# Substitutions in an antibody Fv against an Acaryochloris DUF3768 protein

The target was a DUF3768 domain-containing protein from Acaryochloris.

Target sequence: MTITEATQATTIAQLNDRFRQGDHTLGQVYTTQLVQGLSSEEQQELFRLVRTFDDFNLSNDPRGEHNFGRIKFKGEVFNFKIDYYSPDLIHGSEDPEDLTITIRVLTLMHSSEY

Starting Fv, numbered sequentially along each chain: VH: QVQLQESGPGLVKPSETLSLTCTVSGFSISDGELHWVRQAPGKGLEWLGVIFDENIIYYNTPFTSRLTISVDTSKNQFSLKLSSVTAADTAVYYCARTSEFAIAHWGQGTLVTVSS VL: EIVLTQSPDFQSVTPKEKVTITCRASQSVGDVLHWYQQKPDQSPKLLIKHADELASGIPSRFSGSGSGTDFTLTINSLEAEDAATYYCQQNYDAPVTFGQGTKLEIK

Structure prediction before any mutation:
């Protein structure tokens, strides 16, 4: 990874961290069927684990963007994933750092749904 | 079904360049996380490097001056070049792919002998 | 560089016994620690991923545990076919590293 690529990834990571931690002006949050099947208390705890997640490493985050994480919860594995869409919500964003052309989507899912 | 197959010369002279190709099938190489790993006869596994995409490549420290890993997406091929080889580079060379965040699919390996 | 140190280097074991192999990392790798089995003249085979997740097709007599720096691979009732060399591997940080290996033989 070059110095320029590392600086770019740091900026994207900061935006993704803000979004994941509660700044939903940056995008939208979804859950999958298996997550929706958890109790309200379990879902609340799982989202707390998403908001406090800090175990980004070579395996889950090789680009340094903080856009994916694995969470072990009650003997199961859940993933969060942040995707970058253009405003049409069909095509990918051309520049994830440009908030005027990017809508972030966080999806919280059971690992079997990924 | 994911498959990986190493190919290249089995004998390389000292000081020359070892060149191997890994042909992959069952997935697009642009979507793959691909590794080279080697094993000298009777020894353990030694990681050489990984490519996540054309722009993100990591090399093991002893090899940074001699090793080039590259990809040709049009041919679905992943390559290794190791320059200035010595007898210490004699090993079985594996290409391998990450699945579900762990290295799960391995080629059968190819022995490369460095000898006069 | 994260060094993985396995123990023991070699163990001769009786079928049906419980076998424990350890892997110690020189710094924390979270749960990003995987175990491989390698039989002579074969490619490595993934056994355990992320410390304790059994890989597809692996018999339930294999299990893993640990987090951070100390990890254990357990074979709960050894079978003759389990004679092999076992490696731990981390990809928490570059460079990716393997343990030195543990060779199991059947008495």
């Amino acid at each position: 990874m070059t110095i320029t690529e590392a600086t770019q990834a740091t900026t994207i990571a900061q935006l993704n961290d803000r979004f994941r931690q509660g700044d939903h002006t940056l995008g939208q949050v979804y859950t999958t069927q298996l997550v929706q099947g958890l109790s309200s208390e379990e879902q609340q705890e799982l989202f707390r684990l998403v908001r406090t997640f800090d175990d980004f490493n070579l395996s889950n985050d090789p680009r340094g963007e903080h856009n994916f994480g694995r969470i072990k919860f009650k003997g199961e594995v859940f993933n969060f994933k942040i995707d970058y869409y253009s405003p049409d919500l069909i095509h990918g964003s051309e520049d994830p750092e440009d908030l005027t052309i990017t809508i972030r989507v966080l999806t919280l899912m059971h690992s079997s749904e990924y | 079904q994911v498959q990986l197959q190493e190919s290249g010369p089995g004998l390389v002279k000292p000081s020359e360049t070892l060149s191997l190709t890994c042909t992959v099938s069952g997935f697009s190489i642009s979507d793959g996380e691909l590794h080279w790993v080697r094993q000298a006869p009777g020894k353990g596994l030694e990681w050489l490097g990984v490519i996540f995409d054309e722009n993100i490549i990591y090399y093991n420290t002893p090899f940074t001056s001699r090793l080039t890993i590259s990809v040709d997406t049009s041919k679905n091929q992943f390559s290794l070049k190791l320059s200035s080889v010595t007898a210490a580079d004699t090993a079985v060379y594996y290409c391998a792919r990450t699945s579900e965040f762990a290295i799960a699919h391995w080629g059968q390996g190819t022995l490369v002998t460095v000898s006069s | 560089e994260i060094v993985l140190t396995q123990s023991p280097d070699f163990q001769s074991v009786t079928p049906k016994e419980k076998v424990t192999i350890t892997c110690r990392a020189s710094q924390s790798v979270g749960d990003v620690l995987h175990w491989y089995q390698q039989k002579p003249d074969q490619s490595p085979k993934l056994l355990i991923k992320h410390a304790d997740e059994l890989a597809s097709g692996i018999p339930s007599r294999f299990s893993g545990s640990g987090s951070g720096t100390d990890f254990t691979l357990t074979i709960n009732s050894l079978e003759a076919e389990d004679a092999a060399t076992y490696y731990c591997q981390q990809n928490y940080d570059a460079p990716v590293t393997f343990g030195q290996g543990t060779k199991l033989e059947i008495k």

All structures were predicted, and each outcome came from comparing computed interfaces rather than from measurement.

## Glutamate in place of VL Asp93

In the starting design, which served as the first lead, VL Asp93 of CDR-L3 only grazed target Leu58. Glutamate left the modelled interface about the same. The longer side chain also just brushed Leu58, apparently finding no partner for its charge.

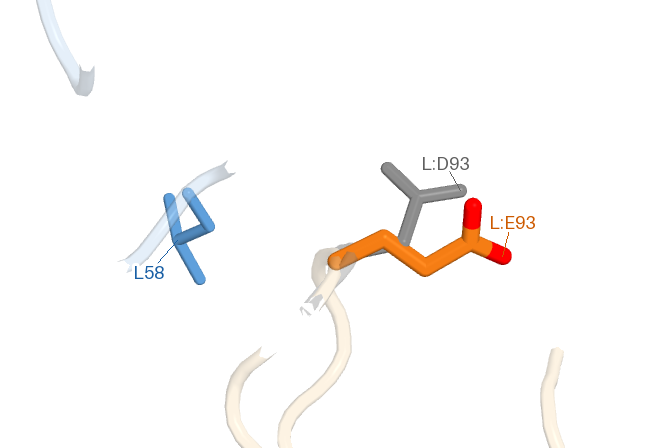
Glutamate (orange) in place of VL Asp93 (gray), with target Leu58 (blue). Throughout, dashed lines are the polar contacts of just the one model drawn; the text counts only contacts that most of the models share.

## Leucine in place of VL Ala94

The neighbouring VL Ala94 also made only glancing contact with target Leu58. With leucine there, the modelled interface deteriorated sharply. The Fv could no longer be placed on the target with confidence, so no new contacts could be assigned. The position may have lacked room for a larger, branched side chain.

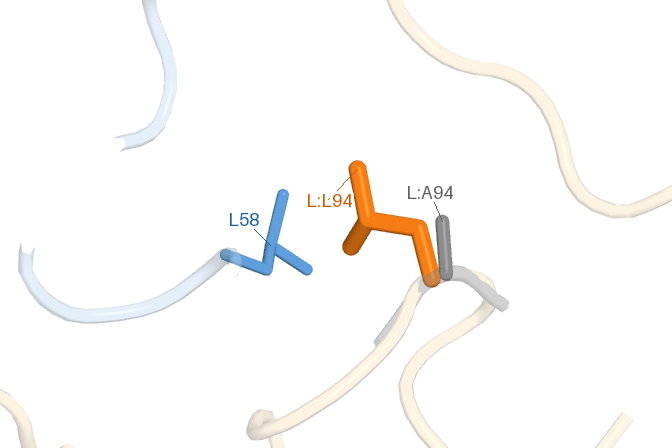
Leucine in place of VL Ala94, overlaid on the earlier design's pose, with target Leu58.

## Tryptophan in place of VL Asn91

VL Asn91, in CDR-L3, formed a backbone-to-backbone hydrogen bond with target Ser59. The modelled interface deteriorated in the tryptophan mutant. Tryptophan kept that bond and packed against target Leu58 and Ser59, but VH Phe52 lost its packing with Leu58 and VH Phe101 its hydrogen bond to Ser59. The double ring was probably bulky enough to unsettle its neighbours.

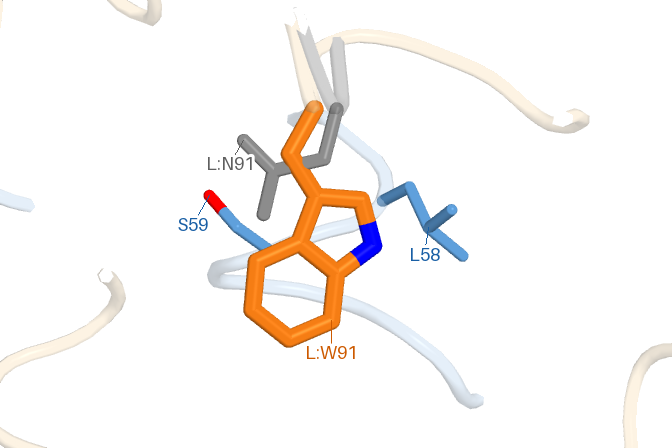
Tryptophan in place of VL Asn91, with target Leu58 and Ser59.

## Tryptophan in place of VL His50

VL His50, in CDR-L2, lay against target Arg70, hydrogen-bonded to it, and made a backbone hydrogen bond with target Lys72. Substituting tryptophan made the modelled interface deteriorate. Of those contacts only the packing remained, and VH Phe101 lost its hydrogen bond to target Ser59 and its packing with Asn60 and Arg70. The larger ring seemed a poor match for the polar site that histidine had occupied.

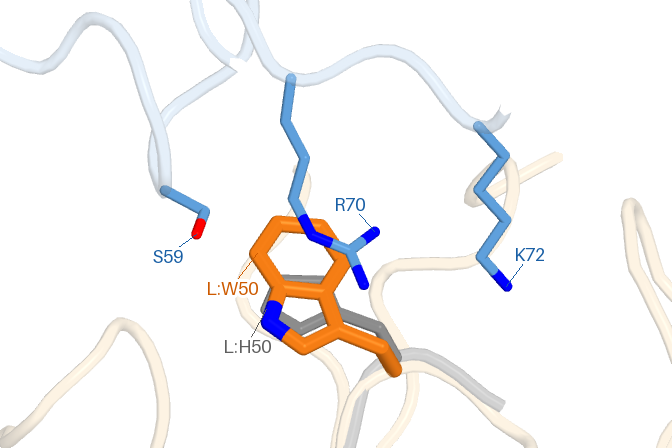
Tryptophan in place of VL His50, with target Ser59, Arg70 and Lys72.

## Glycine in place of VH Phe52

The ring of VH Phe52, in CDR-H2, rested on target Leu58 and Pro62. When glycine replaced it, the modelled interface deteriorated. Glycine had no consistent contact with the target, which suggested that covering these nonpolar loop residues had been useful.

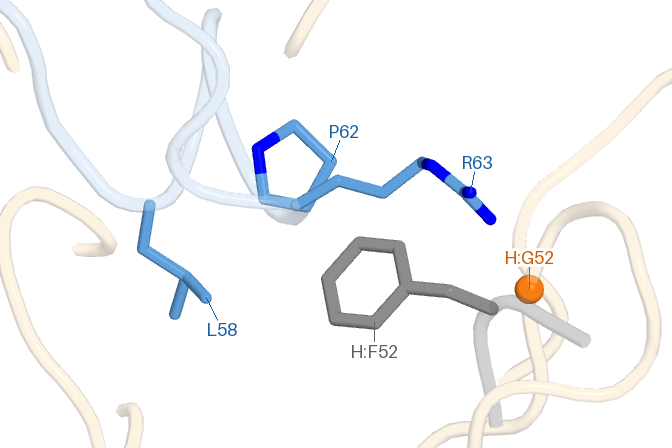
Glycine in place of VH Phe52, with target Leu58, Pro62 and Arg63.

## Leucine in place of VH Phe101

VH Phe101, in CDR-H3, packed against target Asn60, Phe68 and Arg70 and made a backbone hydrogen bond to Ser59. The leucine mutant's modelled interface deteriorated. The Fv adopted a different pose, with the leucine against target Val77. In this background, the aromatic ring may have helped to hold the original orientation.

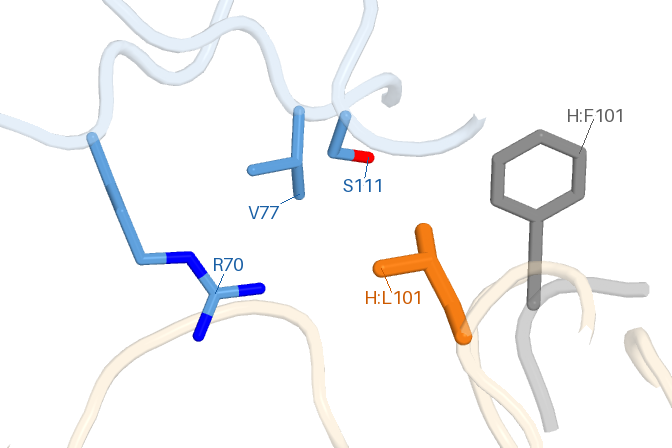
Leucine in place of VH Phe101, with the old binder overlaid on the new pose and target Arg70, Val77 and Ser111 drawn.

## Tyrosine in place of VH Phe101

Tyrosine added a hydroxyl to the same VH ring, which sat among target Asn60, Phe68 and Arg70. The modelled interface deteriorated here too. The hydrogen bond to target Ser59 and the packing with Phe68 and Arg70 survived, but the packing with Asn60 did not. Accommodating the hydroxyl may have shifted the ring.

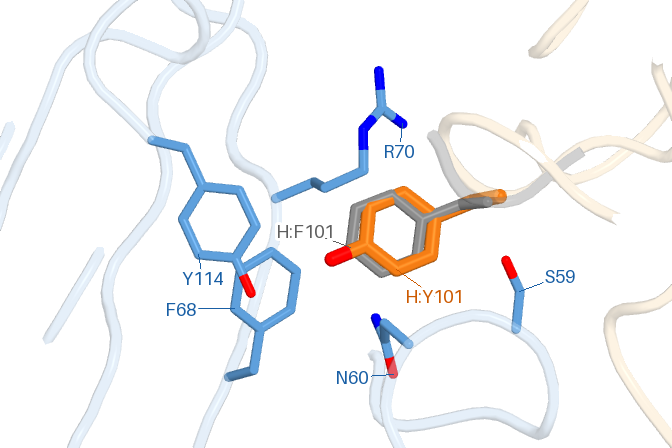
Tyrosine in place of VH Phe101, with target Ser59, Asn60, Phe68, Arg70 and Tyr114.

## Arginine in place of VL Tyr92

VL Tyr92, in CDR-L3, hydrogen-bonded to target Asp55, leaned on Asn57 and shared a main-chain hydrogen bond with Leu58. With arginine, the modelled interface held roughly steady. The new residue formed a salt bridge with Asp55 and kept the other contacts. One polar interaction had apparently been traded for another of similar value.

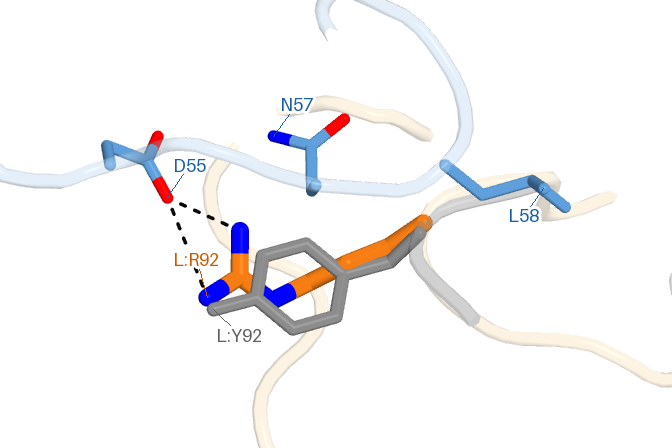
Arginine in place of VL Tyr92, with target Asp55, Asn57 and Leu58.

## Valine in place of VH Ser99

VH Ser99, in CDR-H3, had no regular contact with the target. Valine caused a large deterioration of the modelled interface. It made no regular contact either, yet the pose changed. Direct contacts did not explain this, although a branched, nonpolar residue might have altered the loop's shape.

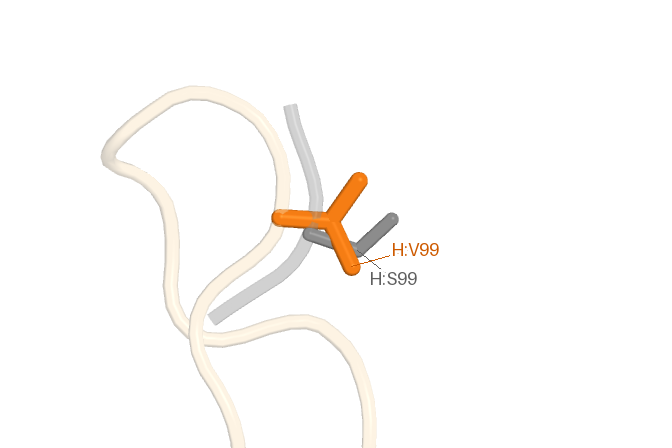
Valine in place of VH Ser99, with the old binder overlaid on the new pose and no target residue near enough to draw.

## Glycine in place of VH Tyr58

VH Tyr58, in CDR-H2, packed against target Leu58. The modelled interface deteriorated once its side chain was removed. Glycine merely brushed target Ile3, while VH Phe52 came off target Leu58 and VL Asp31 lost its salt bridge with target Arg70. The tyrosine probably helped to seat the Fv as well as covering Leu58.

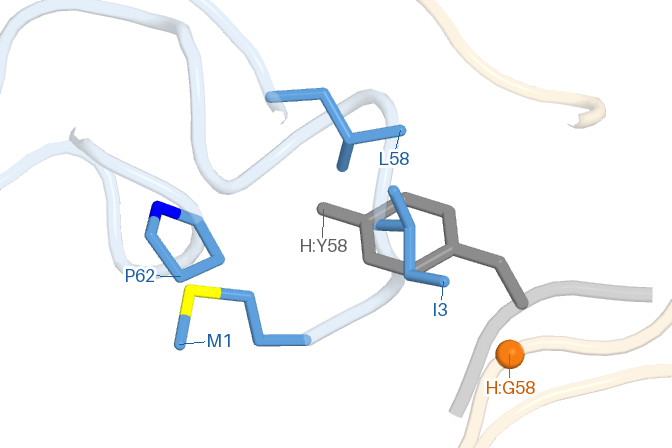
Glycine in place of VH Tyr58, with target Met1, Ile3, Leu58 and Pro62.

## Methionine in place of VH Phe52, tryptophan in place of VL Glu53, isoleucine in place of VL Asn91

In the current lead, VH Phe52 covered target Leu58 and Pro62, VL Glu53 of CDR-L2 formed salt bridges with target Arg70 and Lys72, and VL Asn91 bonded to the backbone of target Ser59. With the three substitutions together, the modelled interface deteriorated.

Methionine packed only against Pro62, and tryptophan exchanged the salt bridges for contact with target Val77. Isoleucine kept the backbone bond and added packing with Leu58 and Ser59. Losing the charge pairing was a plausible cost, but no single substitution could be blamed.

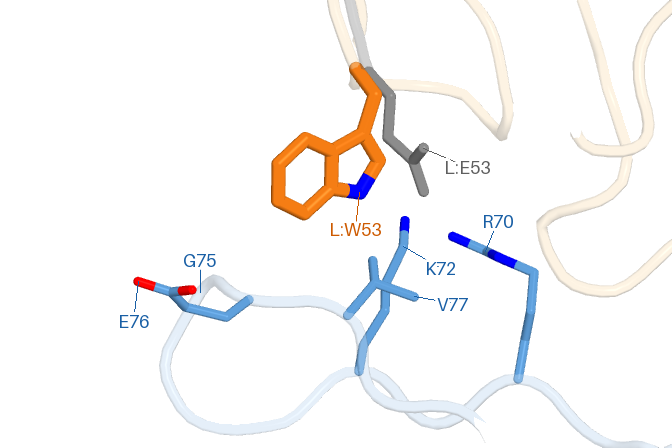
Tryptophan in place of VL Glu53, with target Arg70, Lys72, Gly75, Glu76 and Val77.

## Leucine in place of VH Phe52 and VH Phe101, isoleucine in place of VL Val32

VH Phe52 contacted target Leu58 and Pro62, and VH Phe101 contacted target Ser59, Asn60, Phe68 and Arg70. VL Val32, in CDR-L1, lightly touched target Asn57 and Ser59. This mutant's modelled interface deteriorated severely. No reliable pose emerged, so contacts offered no explanation. Removing both rings may have cost too much packing, though the isoleucine could also have contributed.

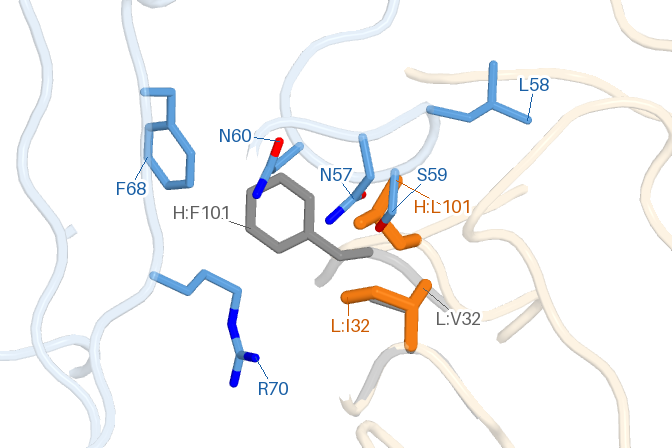
Leucine in place of VH Phe101 and isoleucine in place of VL Val32, overlaid on the earlier design's pose, with target Asn57, Leu58, Ser59, Asn60, Phe68 and Arg70.

## Phenylalanine in place of VL Asn91

VL Asn91 met the target through its main-chain hydrogen bond with Ser59. Phenylalanine improved the modelled interface, and this mutant replaced the starting design as the current lead.

The bond persisted, and the ring packed against target Leu58 and Ser59. VH Phe101 now packed against Ser59 instead of hydrogen-bonding to it, and VL Asp31 lost its salt bridge with target Arg70. Tryptophan had reached the same target residues, but phenylalanine did so without displacing VH Phe52 from Leu58. The site therefore seemed to reward nonpolar bulk only up to a point.

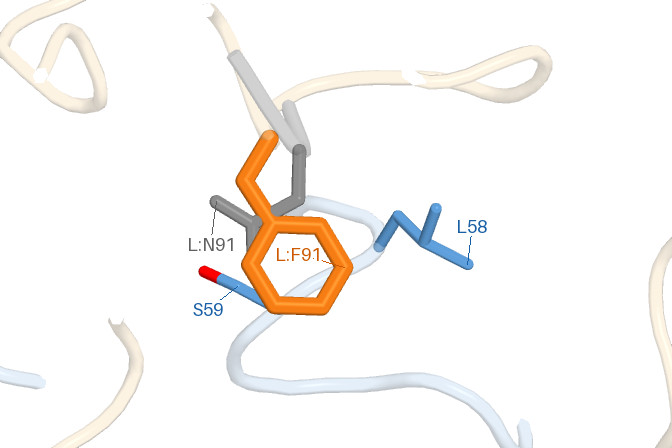
Phenylalanine in place of VL Asn91, with target Leu58 and Ser59.

## Leucine in place of VH Ile56

VH Ile56, in CDR-H2, lay against target Arg63. The modelled interface improved with leucine, which joined VL Phe91 in the current lead. Leucine stayed on Arg63 and also reached target Pro62. Since the two side chains are isomers, moving the branch point outward probably gave a closer fit to the proline ring.

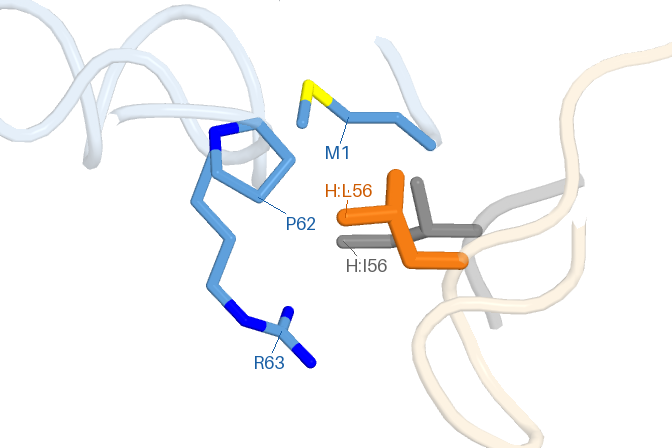
Leucine in place of VH Ile56, with target Met1, Pro62 and Arg63.

## Aspartate in place of VH Asn55

The adjacent VH Asn55 made no lasting contact with the target. The modelled interface was essentially unchanged by aspartate, and the substitution was not carried forward. The new residue only skimmed target Glu5, probably too loosely for the like charges to matter.

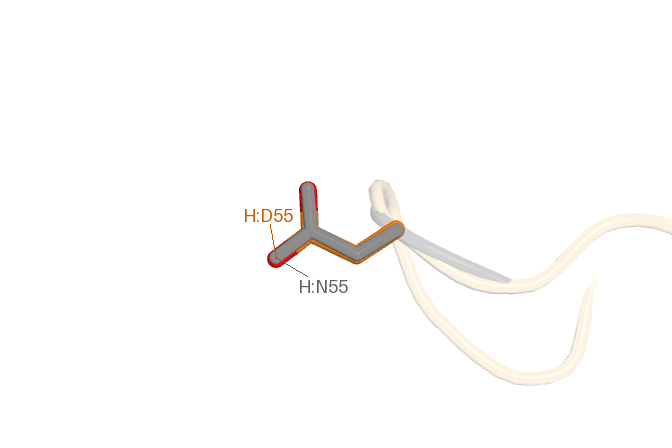
Aspartate in place of VH Asn55, with no target residue near enough to draw.

## Aspartate in place of VH Glu100, leucine in place of VH Phe101, serine in place of VL Gly30

Neither VH Glu100 in CDR-H3 nor VL Gly30 in CDR-L1 consistently touched the target, while VH Phe101 packed against target Ser59, Asn60, Phe68 and Arg70. Together the substitutions improved the modelled interface, and all three entered the current lead.

Aspartate formed a salt bridge with target Arg70, and serine hydrogen-bonded to target Asp55. Leucine lost Phe68 but kept the remaining packing. Because this leucine had been unfavorable alone in the starting design, the new polar contacts or the earlier substitutions may have made it tolerable. The individual contributions could not be separated.

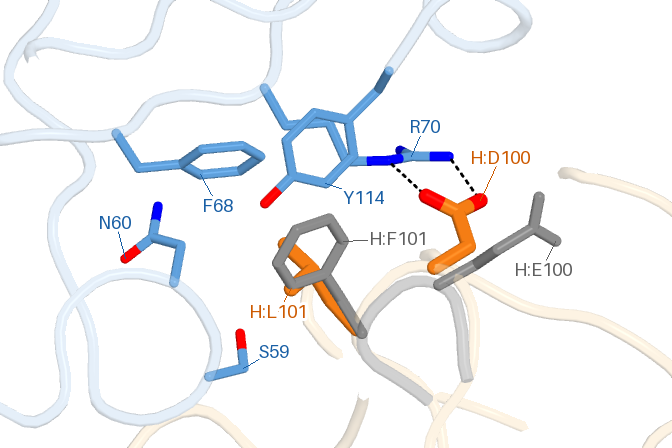
Leucine in place of VH Phe101 and aspartate in place of VH Glu100, with target Ser59, Asn60, Phe68, Arg70 and Tyr114.

## Arginine in place of VL Asp93

VL Asp93 still had only marginal contact with target Leu58. Reversing its charge with arginine made no appreciable difference to the modelled interface, and the current lead was retained. Arginine, like glutamate before it, just grazed Leu58, suggesting that charge mattered little here.

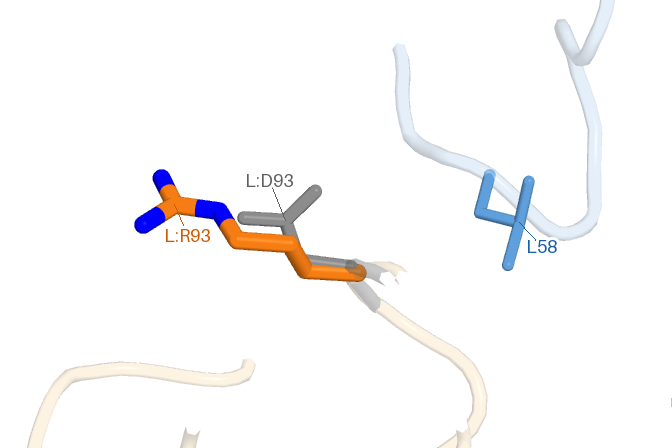
Arginine in place of VL Asp93, with target Leu58.

## The final design and what the predictions favored

The best design carried VH Leu56, Asp100 and Leu101 with VL Ser30 and Phe91. Its modelled interface was confidently predicted and had improved greatly over the start.

Final sequence: VH: QVQLQESGPGLVKPSETLSLTCTVSGFSISDGELHWVRQAPGKGLEWLGVIFDENLIYYNTPFTSRLTISVDTSKNQFSLKLSSVTAADTAVYYCARTSDLAIAHWGQGTLVTVSS VL: EIVLTQSPDFQSVTPKEKVTITCRASQSVSDVLHWYQQKPDQSPKLLIKHADELASGIPSRFSGSGSGTDFTLTINSLEAEDAATYYCQQFYDAPVTFGQGTKLEIK

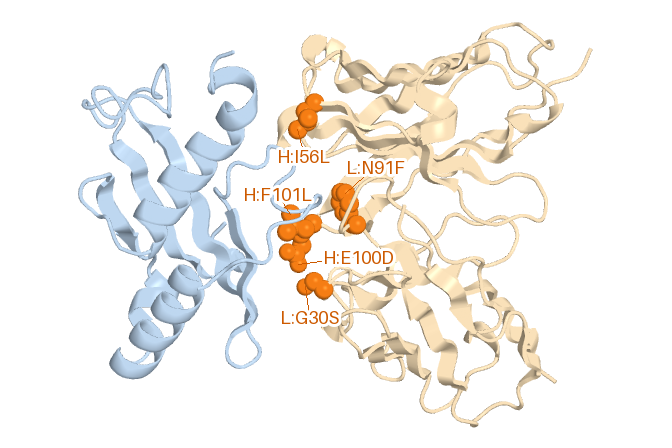
The final complex, with the target in pale blue, the Fv in pale orange and side chains that differ from the start as orange spheres.

The predictions favored nonpolar cover for the target loop around Leu58 and Pro62, with aromatic rings at VH 52 and 58, leucine at VH 56 and phenylalanine at VL 91. The backbones of VL 91 and 92 hydrogen-bonded to that loop, and tyrosine or arginine served about equally at VL 92. VH 101 packed against target Asn60 and Arg70, either as phenylalanine or, in the final combination, as leucine.

They also favored acidic side chains facing the target's basic residues: VH Asp53 for Arg63, VH Asp100 and VL Glu53 for Arg70, and VL Asp31, Asp52 and Glu53 for Lys72. VL His50 fitted beside target Arg70, and VL Ser30 offered a hydrogen bond to target Asp55.

The models argued against stripping the rings from VH 52 or 58, placing tryptophan at VL 50 or 91, or using tyrosine at VH 101. Enlarging VH Ser99 or VL Ala94 was among the most damaging changes, although both had little or no contact with the target. Changing the charge at VH 55 or VL 93 offered no predicted gain.